# Tuning a nanobody against a Neisseriales O-methyltransferase

A glutamine on one helix of this Neisseriales O-methyltransferase sits at the hub of the binding site, meeting the starting nanobody's CDR2 loop through both hydrogen bonds and packing. Around it lie hydrophobic patches and charged side chains.

Target sequence, possibly a single domain: MLTRELLARLQSLWQEGYQLDHATTLRHEKRLNITPDTGQLLYQLVRHQRGGDILEIGTSNGYSTLWMALALRDLPGRIVTLDVSPEKQVLAQQNLQAFAVQDRVQLECRDAEASGWPKPRTTART

Starting nanobody: QVQLVESGGGLVQPGRSLRLSCAASGYPVSNFAMAWYRQAPGKQRELVASINNLDVTAYADSVKGRFTISRDNGKNTVYLQMNSLKPEDTAVYYCNVLLSSYWGQGTQVTVSS

The two are predicted to dock like this:
């Protein structure tokens, strides 16, 4: 399921957040990602419970969302993930697309009135 | 410490093209999501294009199909190719590490007949 290539991509994404979090003191600039070990735990939890619908509070750049969405690829369920920042949602959408799991995730943004950027697509329940 | 320097702006006629460059130092551009913003006089700065560290791109609706963001990791440089320029594209363009306080000083693009 998780190939060496996918794990390297996940590591690259975690490294981006780590580097930025060390370079800034402002919380809104931080990715605040979970650790890779926590990501693996979330993956195994979703696999153990055989999928299911997930609500995530706080999307950031989509790192934790990716771990769970990858676990859902051959299981029933979808993720709804919430953030207040349209720019974080743009980045999260790009990251989900890079892993080809964007159709498992509904990105919800409360302030998605940003200049000319479309809201992430709402997908029907499966 | 990330430093970003934009270049390539200028005065051009409508329908012409420009290529903006953002030279980065301090960190590899390949490690970060990078973005171009623009700010017209009296308006708020707006996100124009972004590229994540896995090369997935995104664009504002107003520039989609006309602008292309790219990067050259060997030169540690991010580009914005701007085709079919319109007067409403007139703005100062800024390079940014997306969701950070790392901004360039900006380069002026003026599209006027």
């Amino acid at each position: 399921m998780l190939t060496r290539e996918l794990l390297a991509r996940l590591q690259s994404l975690w490294q981006e957040g780590y580097q930025l979090d060390h370079a800034t003191t402002l919380r809104h600039e931080k990715r605040l990602n979970i650790t890779p070990d926590t990501g693996q735990l979330l993956y195994q939890l979703v696999r153990h419970q055989r999928g299911g619908d997930i609500l995530e509070i706080g999307t950031s750049n989509g790192y934790s969302t990716l771990w769970m969405a990858l676990a859902l690829r051959d299981l029933p369920g979808r993720i709804v993930t919430l953030d207040v920042s349209p720019e974080k949602q743009v980045l999260a959408q790009q990251n989900l697309q890079a892993f080809a799991v964007q159709d498992r995730v509904q990105l919800e943004c409360r302030d998605a009135e940003a200049s000319g950027w479309p809201k992430p697509r709402t997908t029907a329940r499966t | 410490q990330v430093q970003l320097v934009e270049s390539g702006g200028g005065l051009v006629q409508p329908g012409r093209s420009l290529r903006l460059s953002c030279a980065a130092s301090g960190y590899p551009v390949s490690n970060f999501a990078m973005a171009w913003y623009r700010q017209a006089p009296g308006k708020q700065r707006e996100l124009v294009a972004s590229i994540n560290n896995l090369d997935v791109t995104a664009y504002a609706d107003s520039v989609k199909g006309r602008f292309t963001i790219s990067r050259d990791n060997g030169k540690n440089t991010v580009y914005l190719q701007m085709n079919s320029l319109k007067p409403e594209d007139t703005a100062v363009y800024y390079c940014n590490v997306l969701l950070s306080s790392y901004w360039g000083q900006g380069t002026q693009v003026t599209v006027s007949s």

All structures and binding effects here are computed, not measured. Numbering runs sequentially along each chain rather than following an antibody scheme. Substitutions are always in the binder, and each round is compared with the parent sequence, the best design so far.

## Round 1

Q: What do N31S and L99A do? N31 hydrogen-bonds to target Q19, while L99 rests against target R31, E87 and K88.

A: The predicted effect is neutral. S31 loses the hydrogen bond, but A99 still reaches target E87 and K88, and its backbone bonds to target R31. Neither original side chain seems essential.

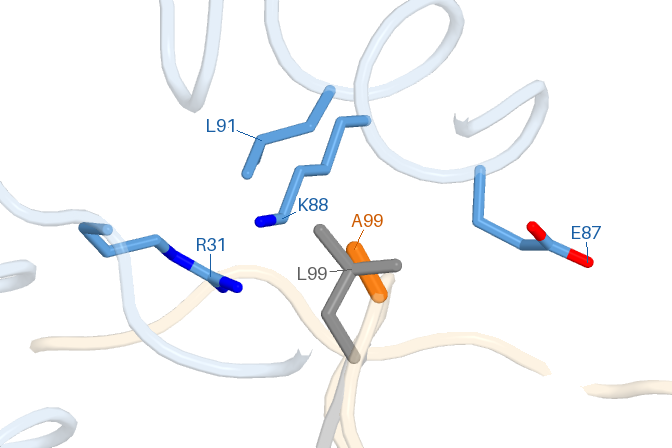
L99A near target R31, E87 and K88, with the old side chain gray, the new one orange and target residues blue. Here and below, any dashes link polar atoms that lie close in one sampled model; the text goes by what most predictions agree on, which may be fewer bonds.

## Round 2

Q: Y59, in CDR2, has no lasting contact with the target. How does Y59W fare?

A: It comes out level in the prediction. The larger ring only grazes target W117, probably too lightly to matter.

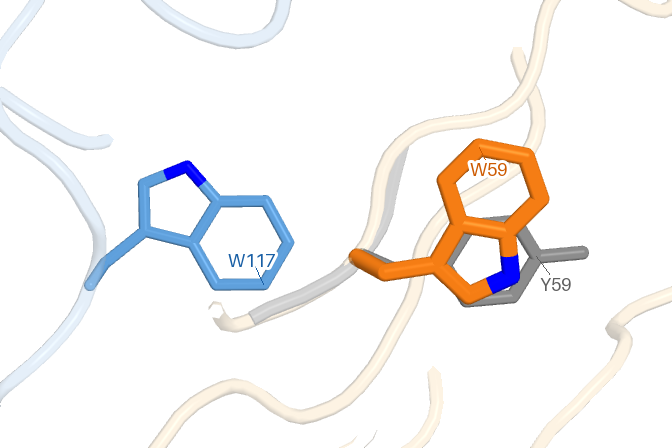
Y59W beside target W117.

## Round 3

Q: What about A33S with N52D? A33 touches target L91 and bonds through its backbone to target E16. N52 hydrogen-bonds to target N95 and the backbone of target Q94, the hub glutamine.

A: The predicted effect is strongly negative, and the variant cannot be placed reliably. Aspartate lacks asparagine's side-chain hydrogen-bond donor, a plausible cause, though A33S may contribute.

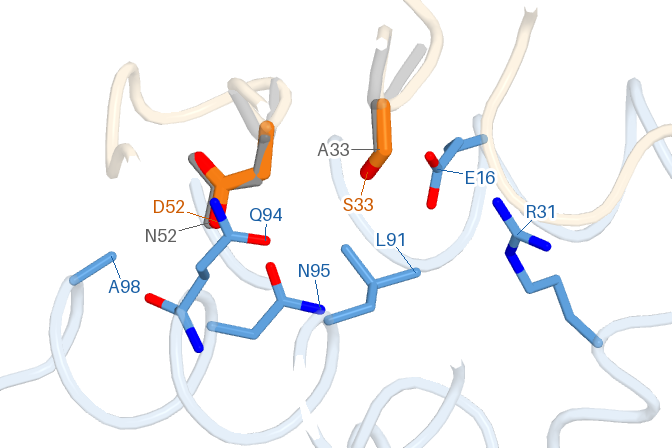
N52D and A33S laid onto the parent's pose, near target E16, L91, Q94 and N95.

## Round 4

Q: How do N53S, L99A and S101K combine? N53 hydrogen-bonds to target S12, L99 lies against target R31, E87 and K88, and S101 bonds to target E29.

A: The score hardly moves. K101 forms a salt bridge with target E29, S53 loses its hydrogen bond, and A99 behaves as before. Gains and losses may cancel.

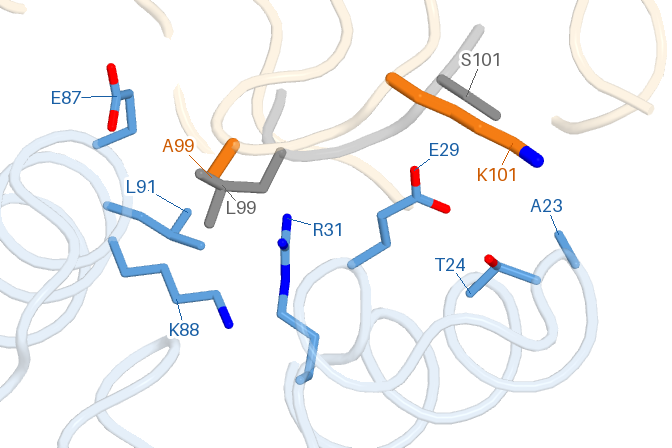
L99A and S101K near target E29, R31, E87 and K88.

## Round 5

Q: What does Y59F do, removing the hydroxyl from a residue with no stable target contact?

A: The prediction is a draw. F59 also stays clear of the target, so the hydroxyl appears dispensable.

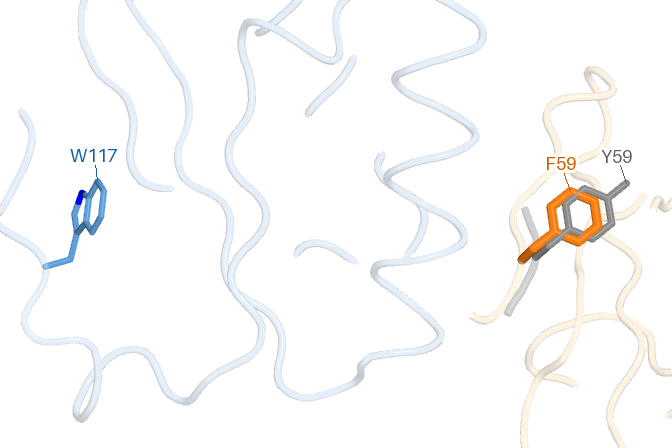
Y59F beside target W117.

## Round 6

Q: And Y59M, which trades that same unengaged ring for a flexible chain?

A: The predicted effect is negligible. M59 just brushes target W117, suggesting that this position is peripheral.

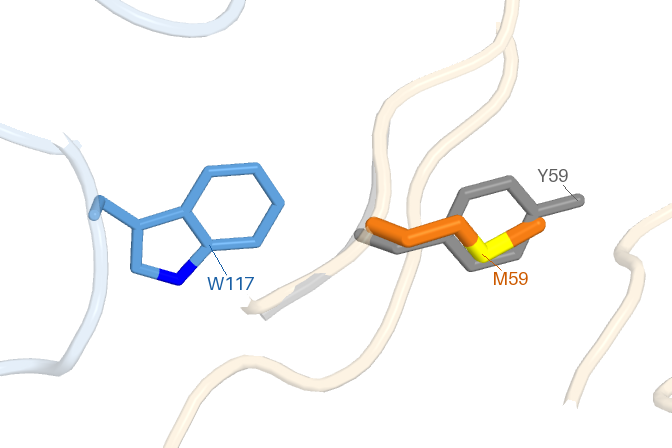
Y59M beside target W117.

## Round 7

Q: L54, in CDR2, nestles against target R9, A98 and F99. What happens with L54F?

A: It comes out ahead in the prediction and joins the parent sequence. F54 keeps those contacts and adds target L13. The ring likely fills this largely hydrophobic patch more fully, outweighing hydrogen bonds lost at binder N31, N53 and Y102.

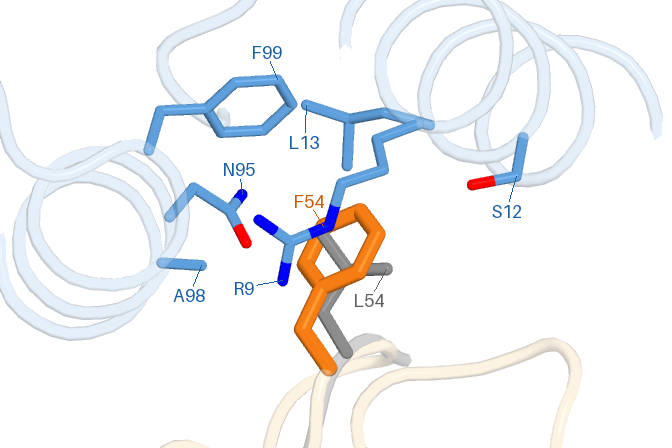
L54F among target R9, L13, A98 and F99.

## Round 8

Q: How does L98F fare in CDR3? L98 touches target L91, and its backbone bonds to target R31.

A: The variant is superior by the score and becomes the parent sequence. F98 retains both interactions and extends to target E87 and V90. A broad ring probably covers this helix face better than leucine does.

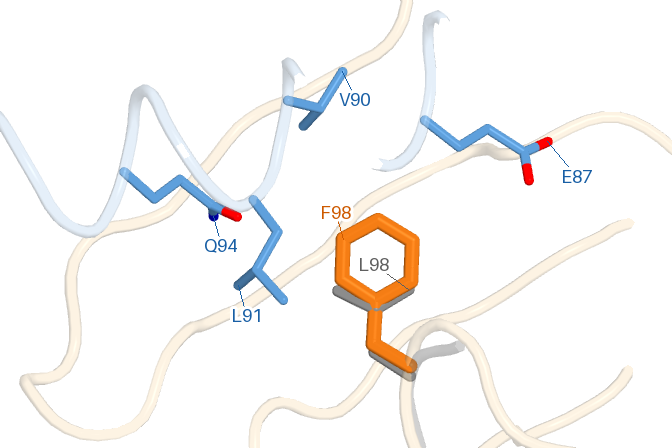
L98F against target E87, V90 and L91.

## Round 9

Q: What follows from I51P, N52Q and Y59N? I51 skims target Q94, N52 bonds to target Q94 and N95, and Y59 has no regular partner.

A: The variant falls far behind in the prediction, with no dependable binding arrangement. Glutamine may be too long for N52's bonding geometry, or proline may distort the backbone next door.

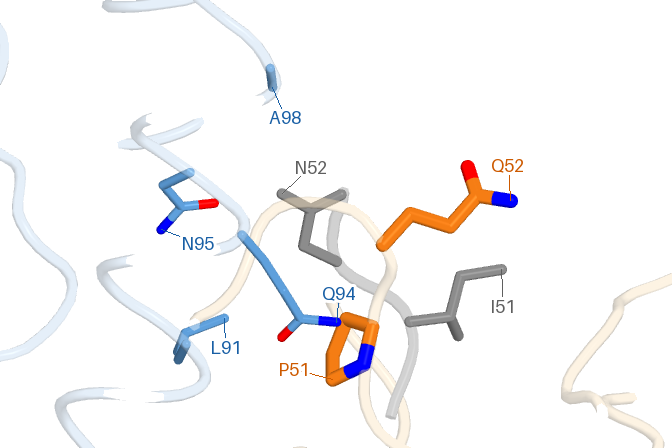
N52Q and I51P laid onto the parent's pose, near target Q94 and N95.

## Round 10

Q: A58 leans on target Q94, and S101 hydrogen-bonds to target E29. What do A58P and S101A do?

A: Their predicted effect is negative. P58 adds contact with target W117, but binder S50 loses its backbone bond to target Q94, and A101 loses the bond to target E29. Proline may unsettle CDR2, although the substitutions cannot be separated.

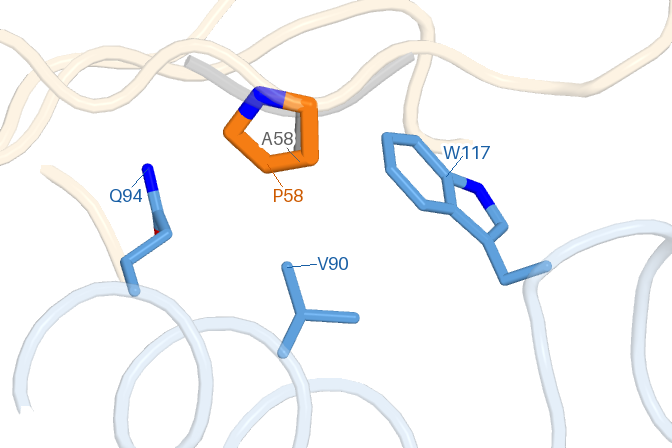
A58P near target V90, Q94 and W117.

## Round 11

Q: What about N31S, N52S and F98I? N31 now only skims target E16 and Q19, N52 bonds to target Q94 and N95, and F98 covers target E87, V90 and L91.

A: This set is greatly inferior by the score. S52 loses the hydrogen bonds, and I98 keeps only its backbone bond to target R31. Since N31S was tolerated in round 1, those losses are the likelier causes.

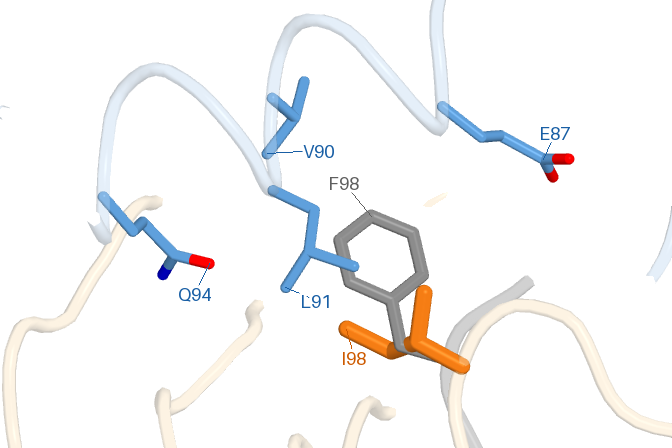
F98I near target E87, V90 and L91.

## Round 12

Q: S101 bonds to target E29, and Y102 lies over target L20 and A23. How do S101G and Y102W fare?

A: The pair comes out ahead in the prediction, and both are carried forward. G101 hardly contacts target E29, while W102 keeps tyrosine's partners. A larger hydrophobic ring or a more flexible loop might help, but the contacts show no clear gain.

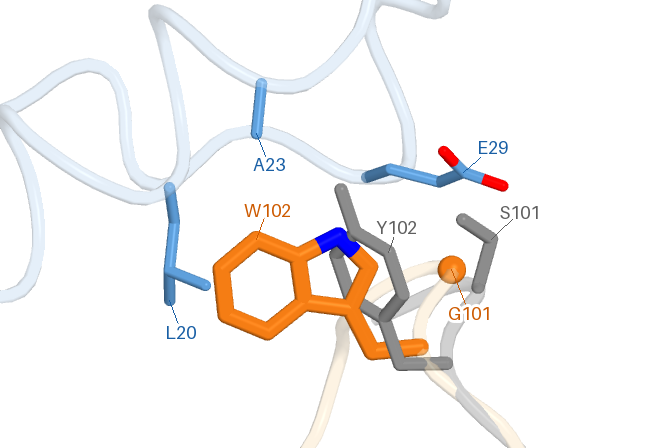
Y102W and S101G near target L20, A23 and E29.

## Round 13

Q: What do Y27I, N52Y and V56T do? Y27 touches target Q19, and N52 bonds to target Q94 and N95. V56 contacts target Q94, Q97 and A98, with a backbone bond to the first.

A: The predicted effect is sharply negative, and no trustworthy complex emerges. Tyrosine may crowd N52's spot. Every replacement of N52 has accompanied a large drop, though always alongside other substitutions.

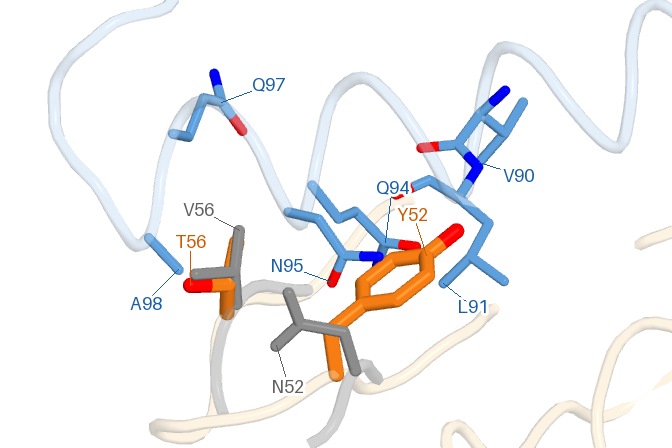
N52Y and V56T laid onto the parent's pose, near target Q94, N95, Q97 and A98.

## Round 14

Q: How do M34Q, S50P and N53S combine? M34 makes no persistent target contact, S50 hydrogen-bonds to target Q94, and N53 grazes target L13 and E16.

A: The trio is superior by the score and enters the parent sequence. P50 keeps the backbone bond to target Q94 and presses against it and target W117. S53 bonds to target E16, while Q34 remains unengaged. Either new interaction could help, but neither is isolated.

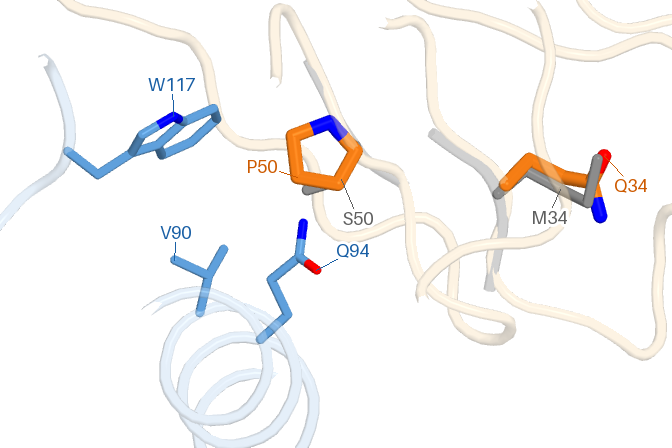
S50P and M34Q, with target V90, Q94 and W117.

## Round 15

Q: P50 meets target Q94 and W117, and F98 spans target E87, V90 and L91. What happens with P50I and F98L?

A: The variant comes out behind in the prediction. I50 loses target W117, and L98 loses target E87 and V90. Undoing round 8 probably explains at least part of the drop.

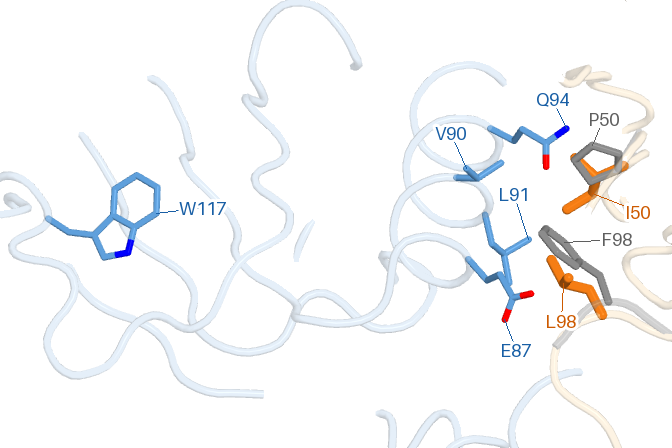
F98L and P50I near target E87, V90, L91, Q94 and W117.

## Round 16

Q: A58 now only brushes target V90, Q94 and W117. What does A58L do?

A: It ties by the score and is not kept. L58 settles against target Q93 and Q94, polar neighbours that may offer leucine little reward.

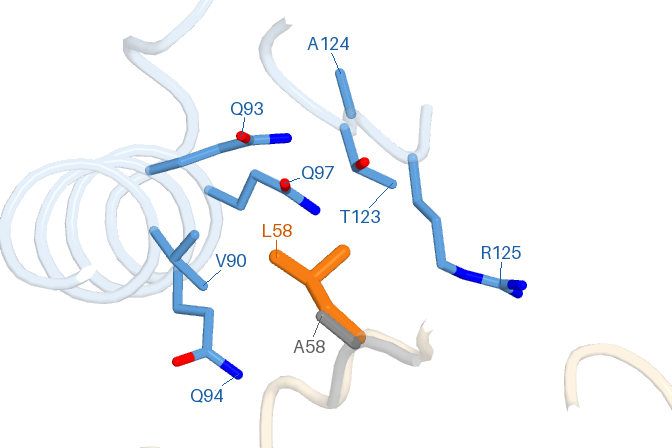
A58L near target V90, Q93 and Q94.

## Round 17

Q: What about F32H, S53V and L99T? F32 contacts target E16, Q19 and L20, and S53 bonds to target E16. L99 touches target E87, K88 and L91, and its backbone bonds to target R31.

A: The combination is inferior by the score. H32 keeps the same partners, V53 loses the hydrogen bond, and T99 still bonds to target R31 but loses target L91. The cost may be shared among them.

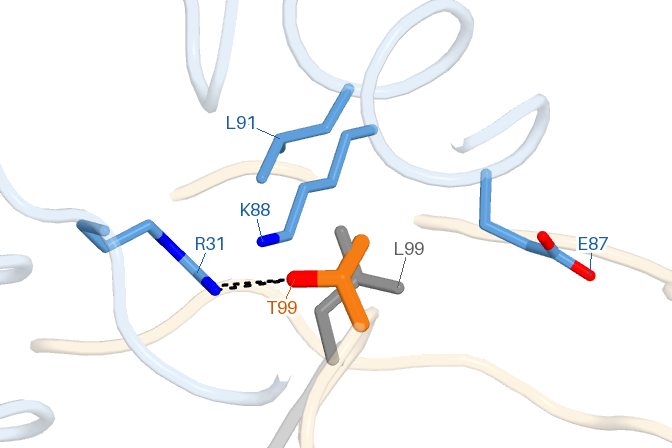
L99T near target R31, E87, K88 and L91.

## Round 18

Q: How does F32D fare, where the ring lies against target E16, Q19 and L20?

A: The predicted effect is negative. D32 gains a salt bridge with target R31, but loses target Q19 and L20 and sits close to negatively charged target E16. Repulsion and lost packing likely outweigh the new pairing.

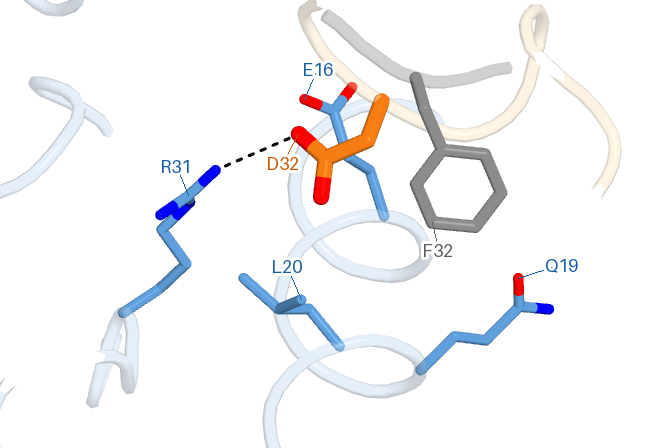
F32D among target E16, Q19, L20 and R31.

## Round 19

Q: What do N31D, P50S and W102Y do? N31 skims target E16, P50 meets target Q94 and W117, and W102 covers target L20 and A23.

A: The prediction is essentially unchanged, so the parent sequence stands. D31 stays marginal, S50 regains its side-chain bond to target Q94, and Y102 keeps only target A23. This suggests that neither P50 nor W102 is indispensable.

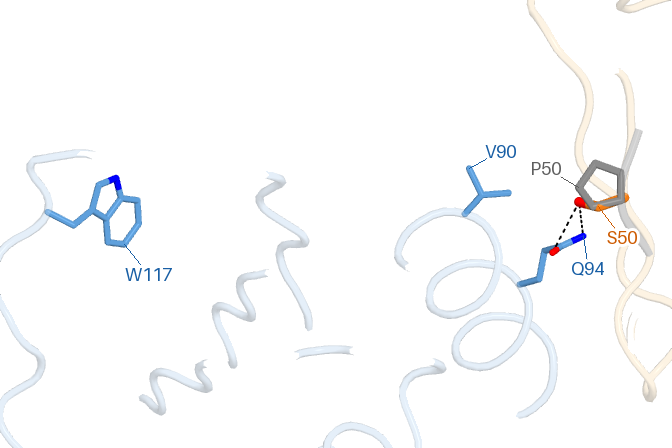
P50S near target V90, Q94 and W117.

## What this target wants

The best design comes from round 14 and carries M34Q, S50P, N53S, L54F, L98F, S101G and Y102W. It comes out far ahead of the start in the prediction, with a confidently modelled interface.

Final sequence: QVQLVESGGGLVQPGRSLRLSCAASGYPVSNFAQAWYRQAPGKQRELVAPINSFDVTAYADSVKGRFTISRDNGKNTVYLQMNSLKPEDTAVYYCNVFLSGWWGQGTQVTVSS

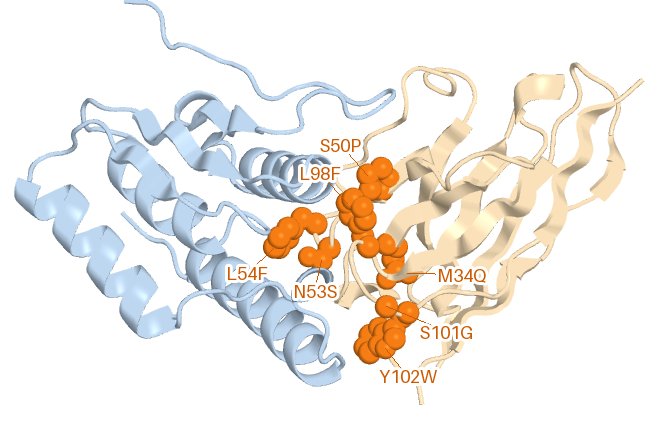
The final complex, with the target pale blue, the binder pale orange and side chains changed from the start as orange spheres.

The predictions most clearly favor phenylalanine at binder positions 54 and 98, each supported by a single substitution. F54 fills the patch formed by target R9, L13, A98 and F99, while F98 covers target E87, V90 and L91. They also favor keeping F32 over target L20, and an aromatic residue at 102 against target A23.

Around target Q94, the predictions favor retaining N52's amide, flanked by backbone bonds from V56 and a proline or serine at 50. In the final model, binder S53 bonds to target E16 and framework Y37 to target E87. Binder positions 31 and 59 appear permissive.

The predictions argue against an acidic residue at 32 and, with less certainty because those substitutions came in groups, against replacing N52, shrinking F98, or placing proline at 51 or 58.